The target was a PepSY domain-containing protein from Algoriphagus.

Target sequence: MKTSIKLFTLILFTFLMACSSTDAEDPLDVFREIAYNSLTATEKSSLIGDWKEAEVGSWVDGYYLVSFATKDDSTLGPIRVVVDPVRGVVIEKLPRF

Starting antibody Fv, with VH and VL each numbered sequentially: VH: EVQLVESGGGLVQPGGSLRLSCAASGFTDDDTFIHWVRQAPGKGLEWVARILPDLDITNYADSVKGRFTISADTSKNTAYLQMNSLRAEDTAVYYCARPKGFESSYLLDYWGQGTLVTVSS VL: DIQMTQSPSSLSASVGDRVTITCRASQDIDYFLAWYQQKPGKAPKLLIYSASTLQSGVPSRFSGSGSGTDFTLTISSLQPEDFATYYCQQLLSTSRTFGQGTKVEIK

Predicted starting complex, target first:
């Protein structure tokens, strides 16, 4: 009984560590990918880093804002895409600077 | 050549109903928002509603929520504004407008000629 | 809905004058603002978006500035064809509200 509880606790701890660090996908990656797939080839070529590095934040009206860093950010700002998280679709792309 | 043509305007009594049409031609297959914007005689512009036709995503101004319904028939490239419980203050020229395409979906680049709605007893 | 308030309601100016029109939002809209020009009997024409970006084909005498709640449209040297009514529109929320308009008359 005591040994089984200790082993169960250790197994649960390793699952939580694995889920929180390596094996669990970021639940927002689905929205990053949706936004990324809406980009043109030119836009994709301008990105700094991988699409999984995009910032996801709240937007107005219950939407999400997915922001991609680009090599032109100092002049044009990031590429920003508005996603409807309920429907899982892009509804608009914000203007750059 | 791209065109937006409004139709269905006319004289209607308060409390009545009217359906406006916005026929689009010459645009690409890109789905984008279709907007209605109205202008009362001698007054400014008032945004009314928008629809993203393929996804049936709609948004309304507070002044028309619950009374107006925007819809679309993609097979006809036509958006509609069903106006119910009409009031004198709904008297306006109604424009439809849209962006050039999805890449600039926040802009109103193309406008129709407008159709006049008069709500009077 | 976000309220947009323009000032002045109307103004008169001479050809060559610098004209300034202001627009105030009821809440922070960042730079999500457009300016339109409308001549009598015509549909509006987009001039400026993102507060300061000129639409293609718009003369360089038009400029926009501001962010947050306070925005300005400037015509650096007024021309006779600039007689029109000007509107701001917020682009932040899905209810794309307009200001009430500013009528510019040539003296």
């Amino acid at each position: 009984m005591k040994t089984s509880i200790k082993l169960f606790t250790l197994i649960l701890f390793t699952f939580l560590m694995a889920c929180s660090s390596t094996d669990a996908e970021d639940p927002l990656d689905v929205f990053r990918e949706i936004a990324y797939n809406s980009l043109t080839a030119t836009e994709k070529s301008s990105l700094i880093g991988d699409w999984k590095e995009a910032e996801v934040g709240s937007w107005v009206d219950g939407y999400y804002l997915v922001s991609f860093a680009t090599k032109d950010d100092s002049t044009l700002g990031p590429i920003r895409v508005v996603v409807d998280p309920v429907r899982g679709v892009v509804i608009e792309k914000l203007p750059r600077f | 050549e791209v065109q937006l043509v409004e139709s269905g305007g006319g004289l209607v009594q308060p409390g009545g109903s009217l359906r406006l049409s916005c026929a689009a031609s010459g645009f690409t297959d890109d789905d984008t928002f279709i907007h209605w914007v109205r202008q009362a005689p001698g007054k400014g512009l008032e945004w009314v509603a928008r629809i993203l036709p393929d996804l049936d995503i709609t948004n309304y101004a507070d002044s028309v929520k619950g009374r107006f319904t925007i819809s679309a028939d993609t097979s006809k490239n036509t958006a509609y504004l069903q106006m119910n419980s009409l009031r004198a203050e709904d008297t306006a020229v109604y424009y439809c407008a849209r962006p050039k395409g999805f890449e600039s979906s926040y802009l109103l680049d193309y406008w129709g000629q407008g159709t006049l709605v008069t709500v009077s007893s | 809905d976000i309220q947009m308030t323009q000032s002045p309601s109307s103004l008169s100016a001479s050809v060559g004058d610098r004209v300034t029109i202001t627009c105030r939002a009821s809440q922070d809209i960042d730079y999500f603002l457009a300016w339109y020009q409308q001549k009598p009997g015509k549909a509006p024409k987009l001039l400026i978006y993102s507060a300061s970006t000129l639409q293609s084909g718009v003369p360089s005498r038009f400029s926009g500035s501001g962010s947050g709640t306070d925005f300005t449209l400037t015509i650096s040297s007024l021309q006779p064809e600039d007689f029109a009514t000007y509107y701001c529109q917020q682009l932040l929320s899905t209810s794309r509200t307009f200001g009430q308009g500013t009528k510019v008359e040539i003296k």

All structures and effects described here came from computation, not from experiment.

The first candidate carried VH F102->I/Y106->D, and the prediction was that it would bind more weakly than the starting design, its parent. Both positions lay in CDR-H3. VH F102 had rested against the target's V90, I91, E92 and K93, a stretch of strand, while VH Y106 had covered L94 and P95 in the loop that followed. The candidate could not be placed reliably on the target, so its new contacts were unknown. Removing two aromatic rings and putting a charge beside a nonpolar patch could both have been costly, but the effects could not be separated.

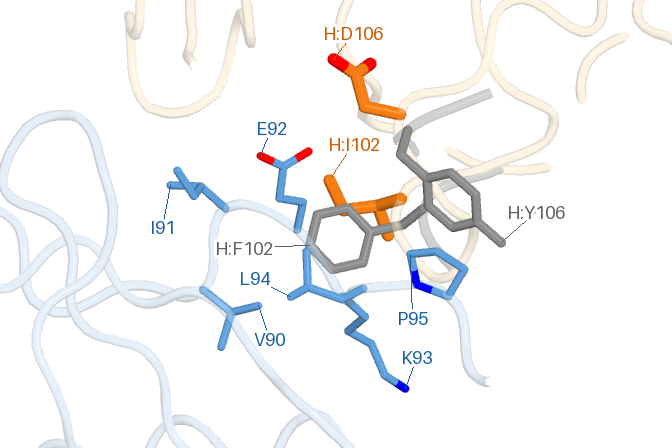
VH F102->I/Y106->D laid onto the parent's pose near target V90 to P95, with old side chains in gray, new ones in orange and target residues in blue. The close-ups each come from a single predicted structure, whose polar contacts are dashed; the text goes by what most predictions agree on, which may be fewer bonds.

Next came VH F102->H alone, and the computed verdict was a loss. Again, no dependable pose emerged. Histidine kept a flat ring, but one smaller and more polar than that of phenylalanine. This suggested that the target's V90 to K93 stretch favored a broad, nonpolar partner. Even charged residues such as glutamate and lysine have hydrocarbon stems against which a ring can lie.

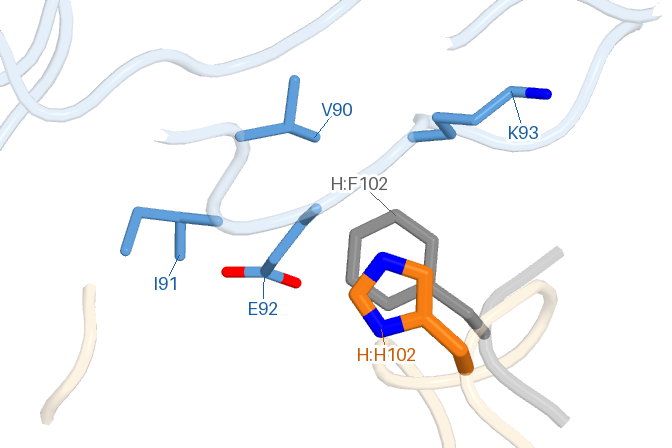
VH F102->H beside target V90, I91, E92 and K93.

With VH L52->A/S105->T, predicted binding worsened. In the parent, VH L52 in CDR-H2 had only grazed target I91, and VH S105 in CDR-H3 had lain at the edge of contact with target I91, E92 and K93. Such light contacts did not explain the result, and the candidate's own pose was too uncertain to help.

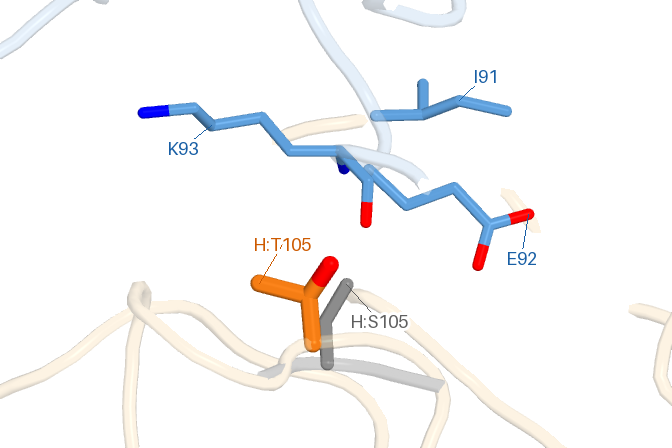
VH S105->T laid onto the parent's pose near target I91, E92 and K93.

The VH T58->I/F102->V mutant was expected to bind less tightly than the parent. VH T58, in CDR-H2, had made no lasting contact with the target, whereas VH F102 had spanned four residues of its strand. No trustworthy complex was obtained. A short, branched valine would probably cover less of that strand than the ring had, although a contribution from position 58 could not be excluded.

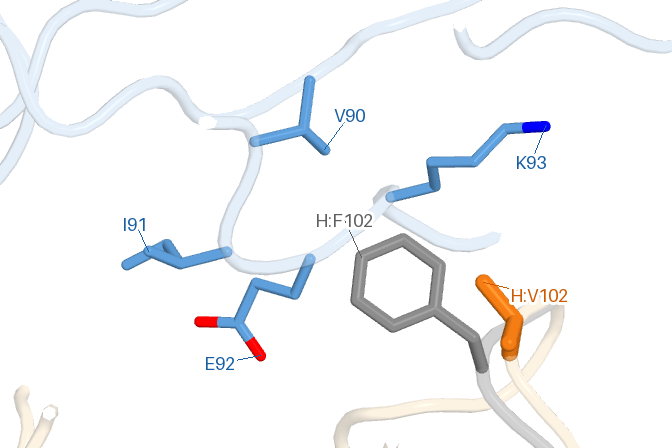
VH F102->V laid onto the parent's pose near target V90 to K93.

According to the prediction, VH N59->V would weaken binding. This CDR-H2 asparagine had only brushed target Y63, and the valine version found no convincing placement. The contacts offered no clear reason, but the result cautioned against assuming that a lightly engaged residue was free to change.

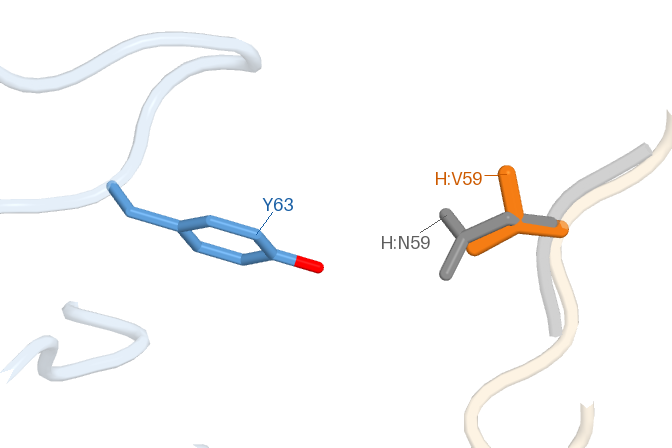
VH N59->V laid onto the parent's pose near target Y63.

For VL L92->F, the computed verdict was neutral. In CDR-L3, phenylalanine leaned on target W59 and V60 just as leucine had. Elsewhere, VL F32 gained contact with target P95 and VL S93 with target V60, while VH F102 lost contact with target K93. The patch apparently accepted either hydrophobic side chain without rewarding the extra bulk, and the parent was kept.

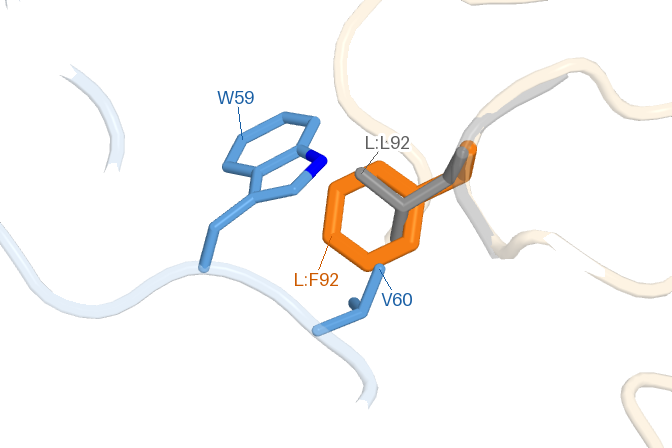
VL L92->F beside target W59 and V60, with the parent laid onto the new pose.

Predicted binding declined with VH E103->Y. This CDR-H3 glutamate had lain against target K93 and formed a salt bridge with it, though it also sat near the like charge of target E43. Tyrosine would have removed both the attraction and the repulsion while adding a bulky ring. With no reliable pose for the candidate, it was unclear whether charge or size mattered more.

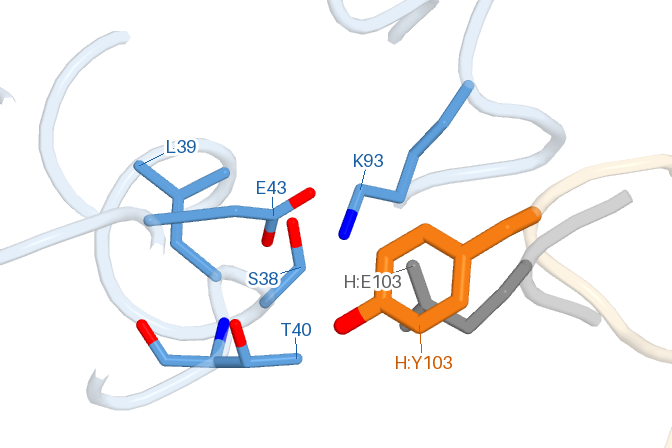
VH E103->Y laid onto the parent's pose near target S38, L39, T40, E43 and K93.

The candidate with VH S105->R/VL F32->Q was expected to hold the target less firmly than the parent. VL F32, in CDR-L1, had nestled against target W59 and L94, and VH S105 had sat lightly beside target I91 to K93. The new complex could not be modelled with confidence. A polar glutamine might have suited the hydrophobic pair poorly, and a long, positive arginine might have crowded or repelled target K93, but neither substitution was tested alone.

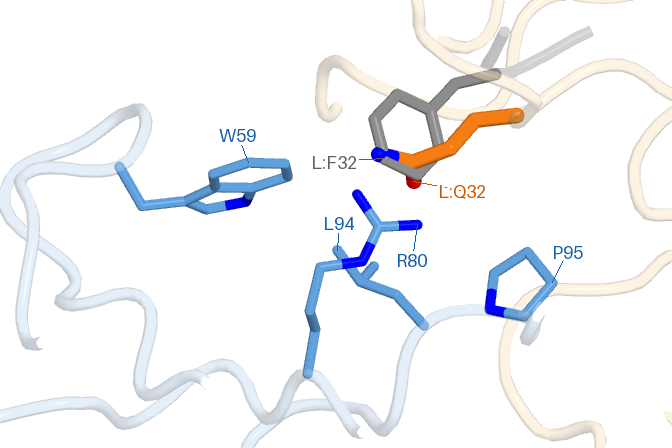
VL F32->Q near target W59, R80, L94 and P95.

On the prediction, VH I57->L would make binding little different. Both isomers, at this CDR-H2 position, made contact with target R87 and I91. A salt bridge appeared between VL D30 and target R80, and VH F102 lost its contact with target K93. The exact branching of the side chain seemed to matter little, and the parent stayed in place.

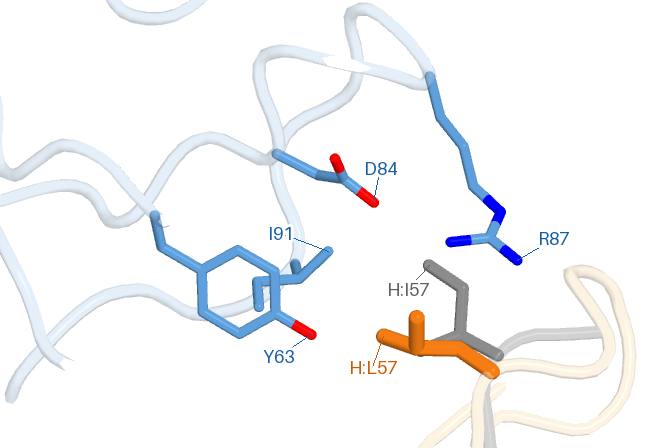
VH I57->L near target Y63, D84, R87 and I91.

VH F33->W came out as a predicted gain. In CDR-H1, phenylalanine had simply rested on target I91, whereas tryptophan formed a hydrogen bond to that residue's backbone. The indole of tryptophan carries an NH donor that phenylalanine lacks, so it could offer a polar partner to the strand while remaining a large hydrophobic ring. That was the likely source of the benefit, and this candidate became the parent.

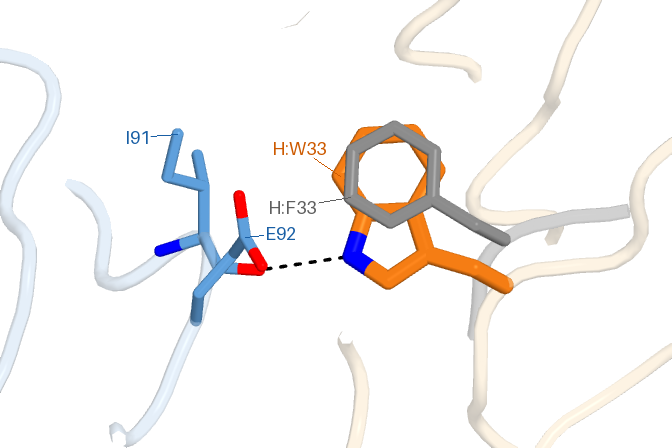
VH F33->W beside target I91 and E92.

With VH Y106->V/VL S93->Q, the modelled binding improved. In the current parent, VH Y106 had touched target E92, L94 and P95, and valine kept the contacts with E92 and P95. Its neighbors became more engaged: VH S105 formed two hydrogen bonds to the backbone of target K93, one through its own backbone, and VH L107 settled against target P95. In CDR-L3, VL S93 had skimmed target V60 and D61, and glutamine skimmed only V60.

The smaller residue at VH 106 may have let CDR-H3 sit more snugly along the strand, though the credit could not be assigned to either substitution alone. Both were carried forward.

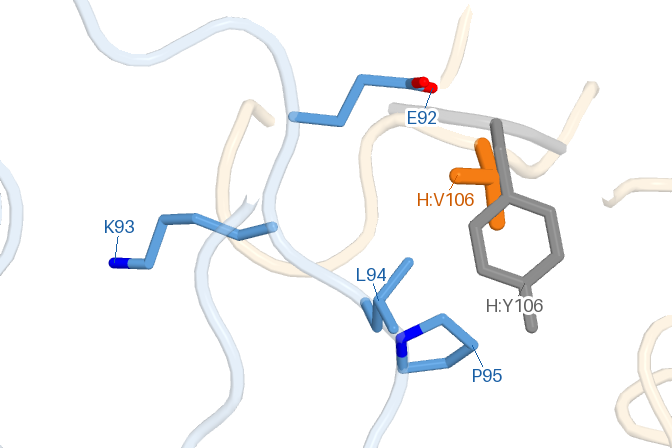
VH Y106->V beside target E92, K93, L94 and P95.

VH E103->Y was then tried in this new parent, and the mutant was expected to bind less tightly. Here the glutamate had no salt bridge and only faint contact with target K93 and L94. Tyrosine made similarly faint contacts with those residues and with target E43, while the adjacent VH F102 lost its hold on target I91 and E92. A broken salt bridge therefore could not account for both results with tyrosine. More plausibly, the bulky ring disturbed the seating of CDR-H3.

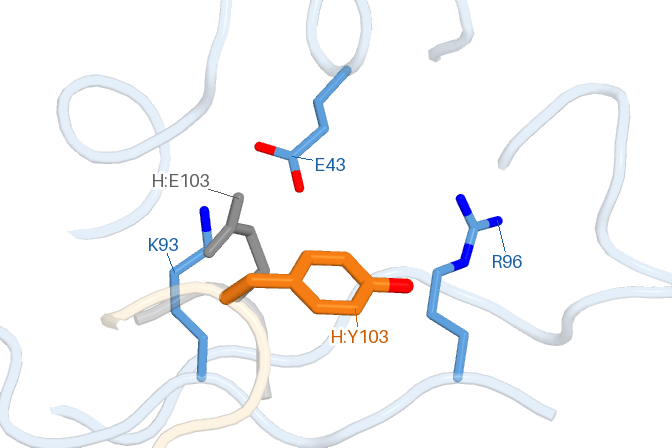
VH E103->Y near target E43, K93 and R96.

The reversion VH W33->F was predicted to weaken binding. Tryptophan had both lain against target I91 and hydrogen-bonded to its backbone, and phenylalanine preserved only the packing. The same preference had now appeared in two backgrounds, strengthening the inference that the hydrogen bond mattered. Tryptophan was retained.

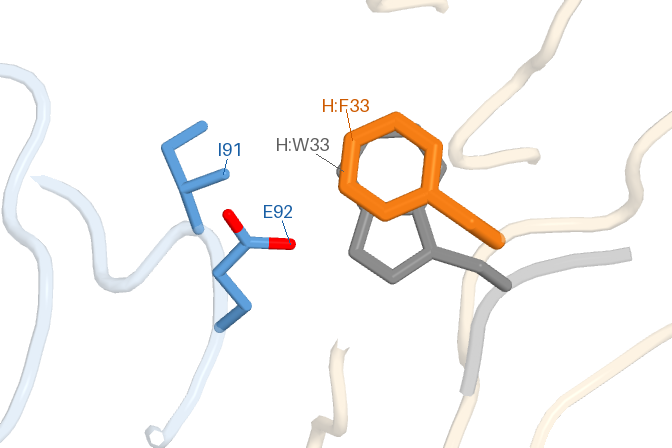
VH W33->F beside target I91 and E92.

For VL F32->L, the computed verdict was a gain. Leucine met target W59 and L94 as phenylalanine had, and the differences appeared elsewhere. VH E103 regained its salt bridge with target K93, VH S105 pressed against target E92, and VL D30 formed a salt bridge with target R80, while VL Y31 lost its hydrogen bond to that arginine. A smaller side chain that was still hydrophobic may have allowed both chains to settle more favorably. This candidate became the parent.

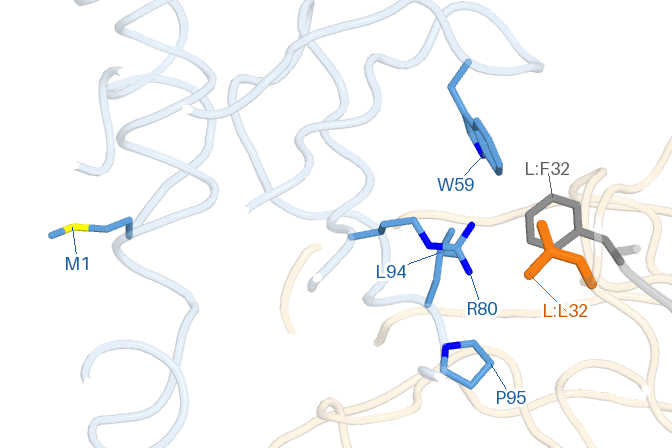
VL F32->L near target W59, R80, L94 and P95.

Predicted binding worsened with VL S50->H. The CDR-L2 serine had hydrogen-bonded to the backbone of target R96. Histidine bonded to the backbone of target P95 instead and lay against target P95 and F97. VL Y31 recovered its hydrogen bond to target R80, but the VL D30 salt bridge to that residue disappeared, as did the contact between VL L32 and target L94. The larger ring seemed to gain local contact at the expense of the surrounding fit, so serine was kept.

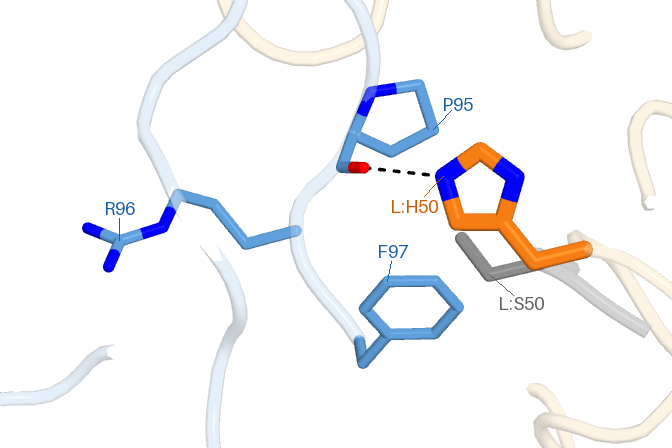
VL S50->H beside target P95, R96 and F97.

The best design overall thus carried VH F33->W/Y106->V and VL F32->L/S93->Q. It was predicted to bind far better than the starting design, although confidence in its modelled interface was only moderate.

Final design: VH: EVQLVESGGGLVQPGGSLRLSCAASGFTDDDTWIHWVRQAPGKGLEWVARILPDLDITNYADSVKGRFTISADTSKNTAYLQMNSLRAEDTAVYYCARPKGFESSVLLDYWGQGTLVTVSS VL: DIQMTQSPSSLSASVGDRVTITCRASQDIDYLLAWYQQKPGKAPKLLIYSASTLQSGVPSRFSGSGSGTDFTLTISSLQPEDFATYYCQQLLQTSRTFGQGTKVEIK

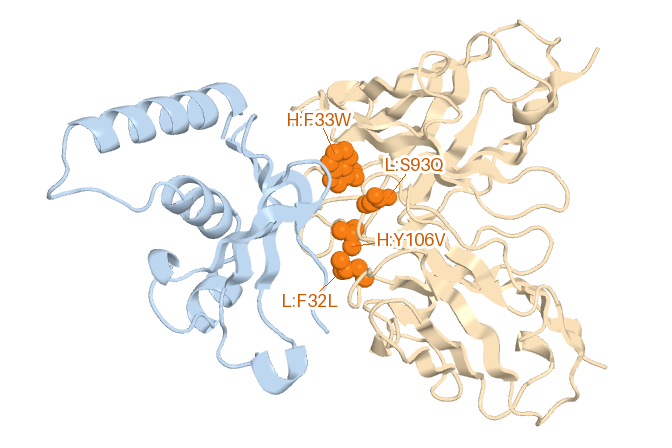
The whole final complex, with the target in pale blue, the binder in pale orange and the side chains that differ from the start as orange spheres.

Taken together, the predictions favored a binder that followed the target's V89 to F97 segment closely, combining hydrophobic cover with hydrogen bonds to its backbone. Along the strand, this meant a tryptophan at VH 33 to bond with target I91, a nonpolar ring at VH 102, and aliphatic residues at VH 55 and 57. A small serine at VH 105 bonded to target K93, with valine and leucine at VH 106 and 107 against target P95. At the end of the segment, VL S50 bonded to the backbone of target R96, while VL Y31, Y49 and T53 covered target P95 and F97.

Around target W59, the predictions favored hydrophobic side chains, with leucine preferred to phenylalanine at VL 32 and either accepted at VL 92. VL T94 supplied hydrogen bonds to target D61. Opposite charges completed the interface: VH R50 and VL R96 paired with target E92, VH E103 with target K93, and VL D30 with target R80.

The clearest changes to avoid were histidine at VH 102, phenylalanine at VH 33, valine at VH 59, and bulky rings such as tyrosine at VH 103 or histidine at VL 50. Aliphatic replacements at VH 102, larger residues at VH 105 and polar ones at VH 106 or VL 32 were also suspect, though they had been tried only in combination with other substitutions.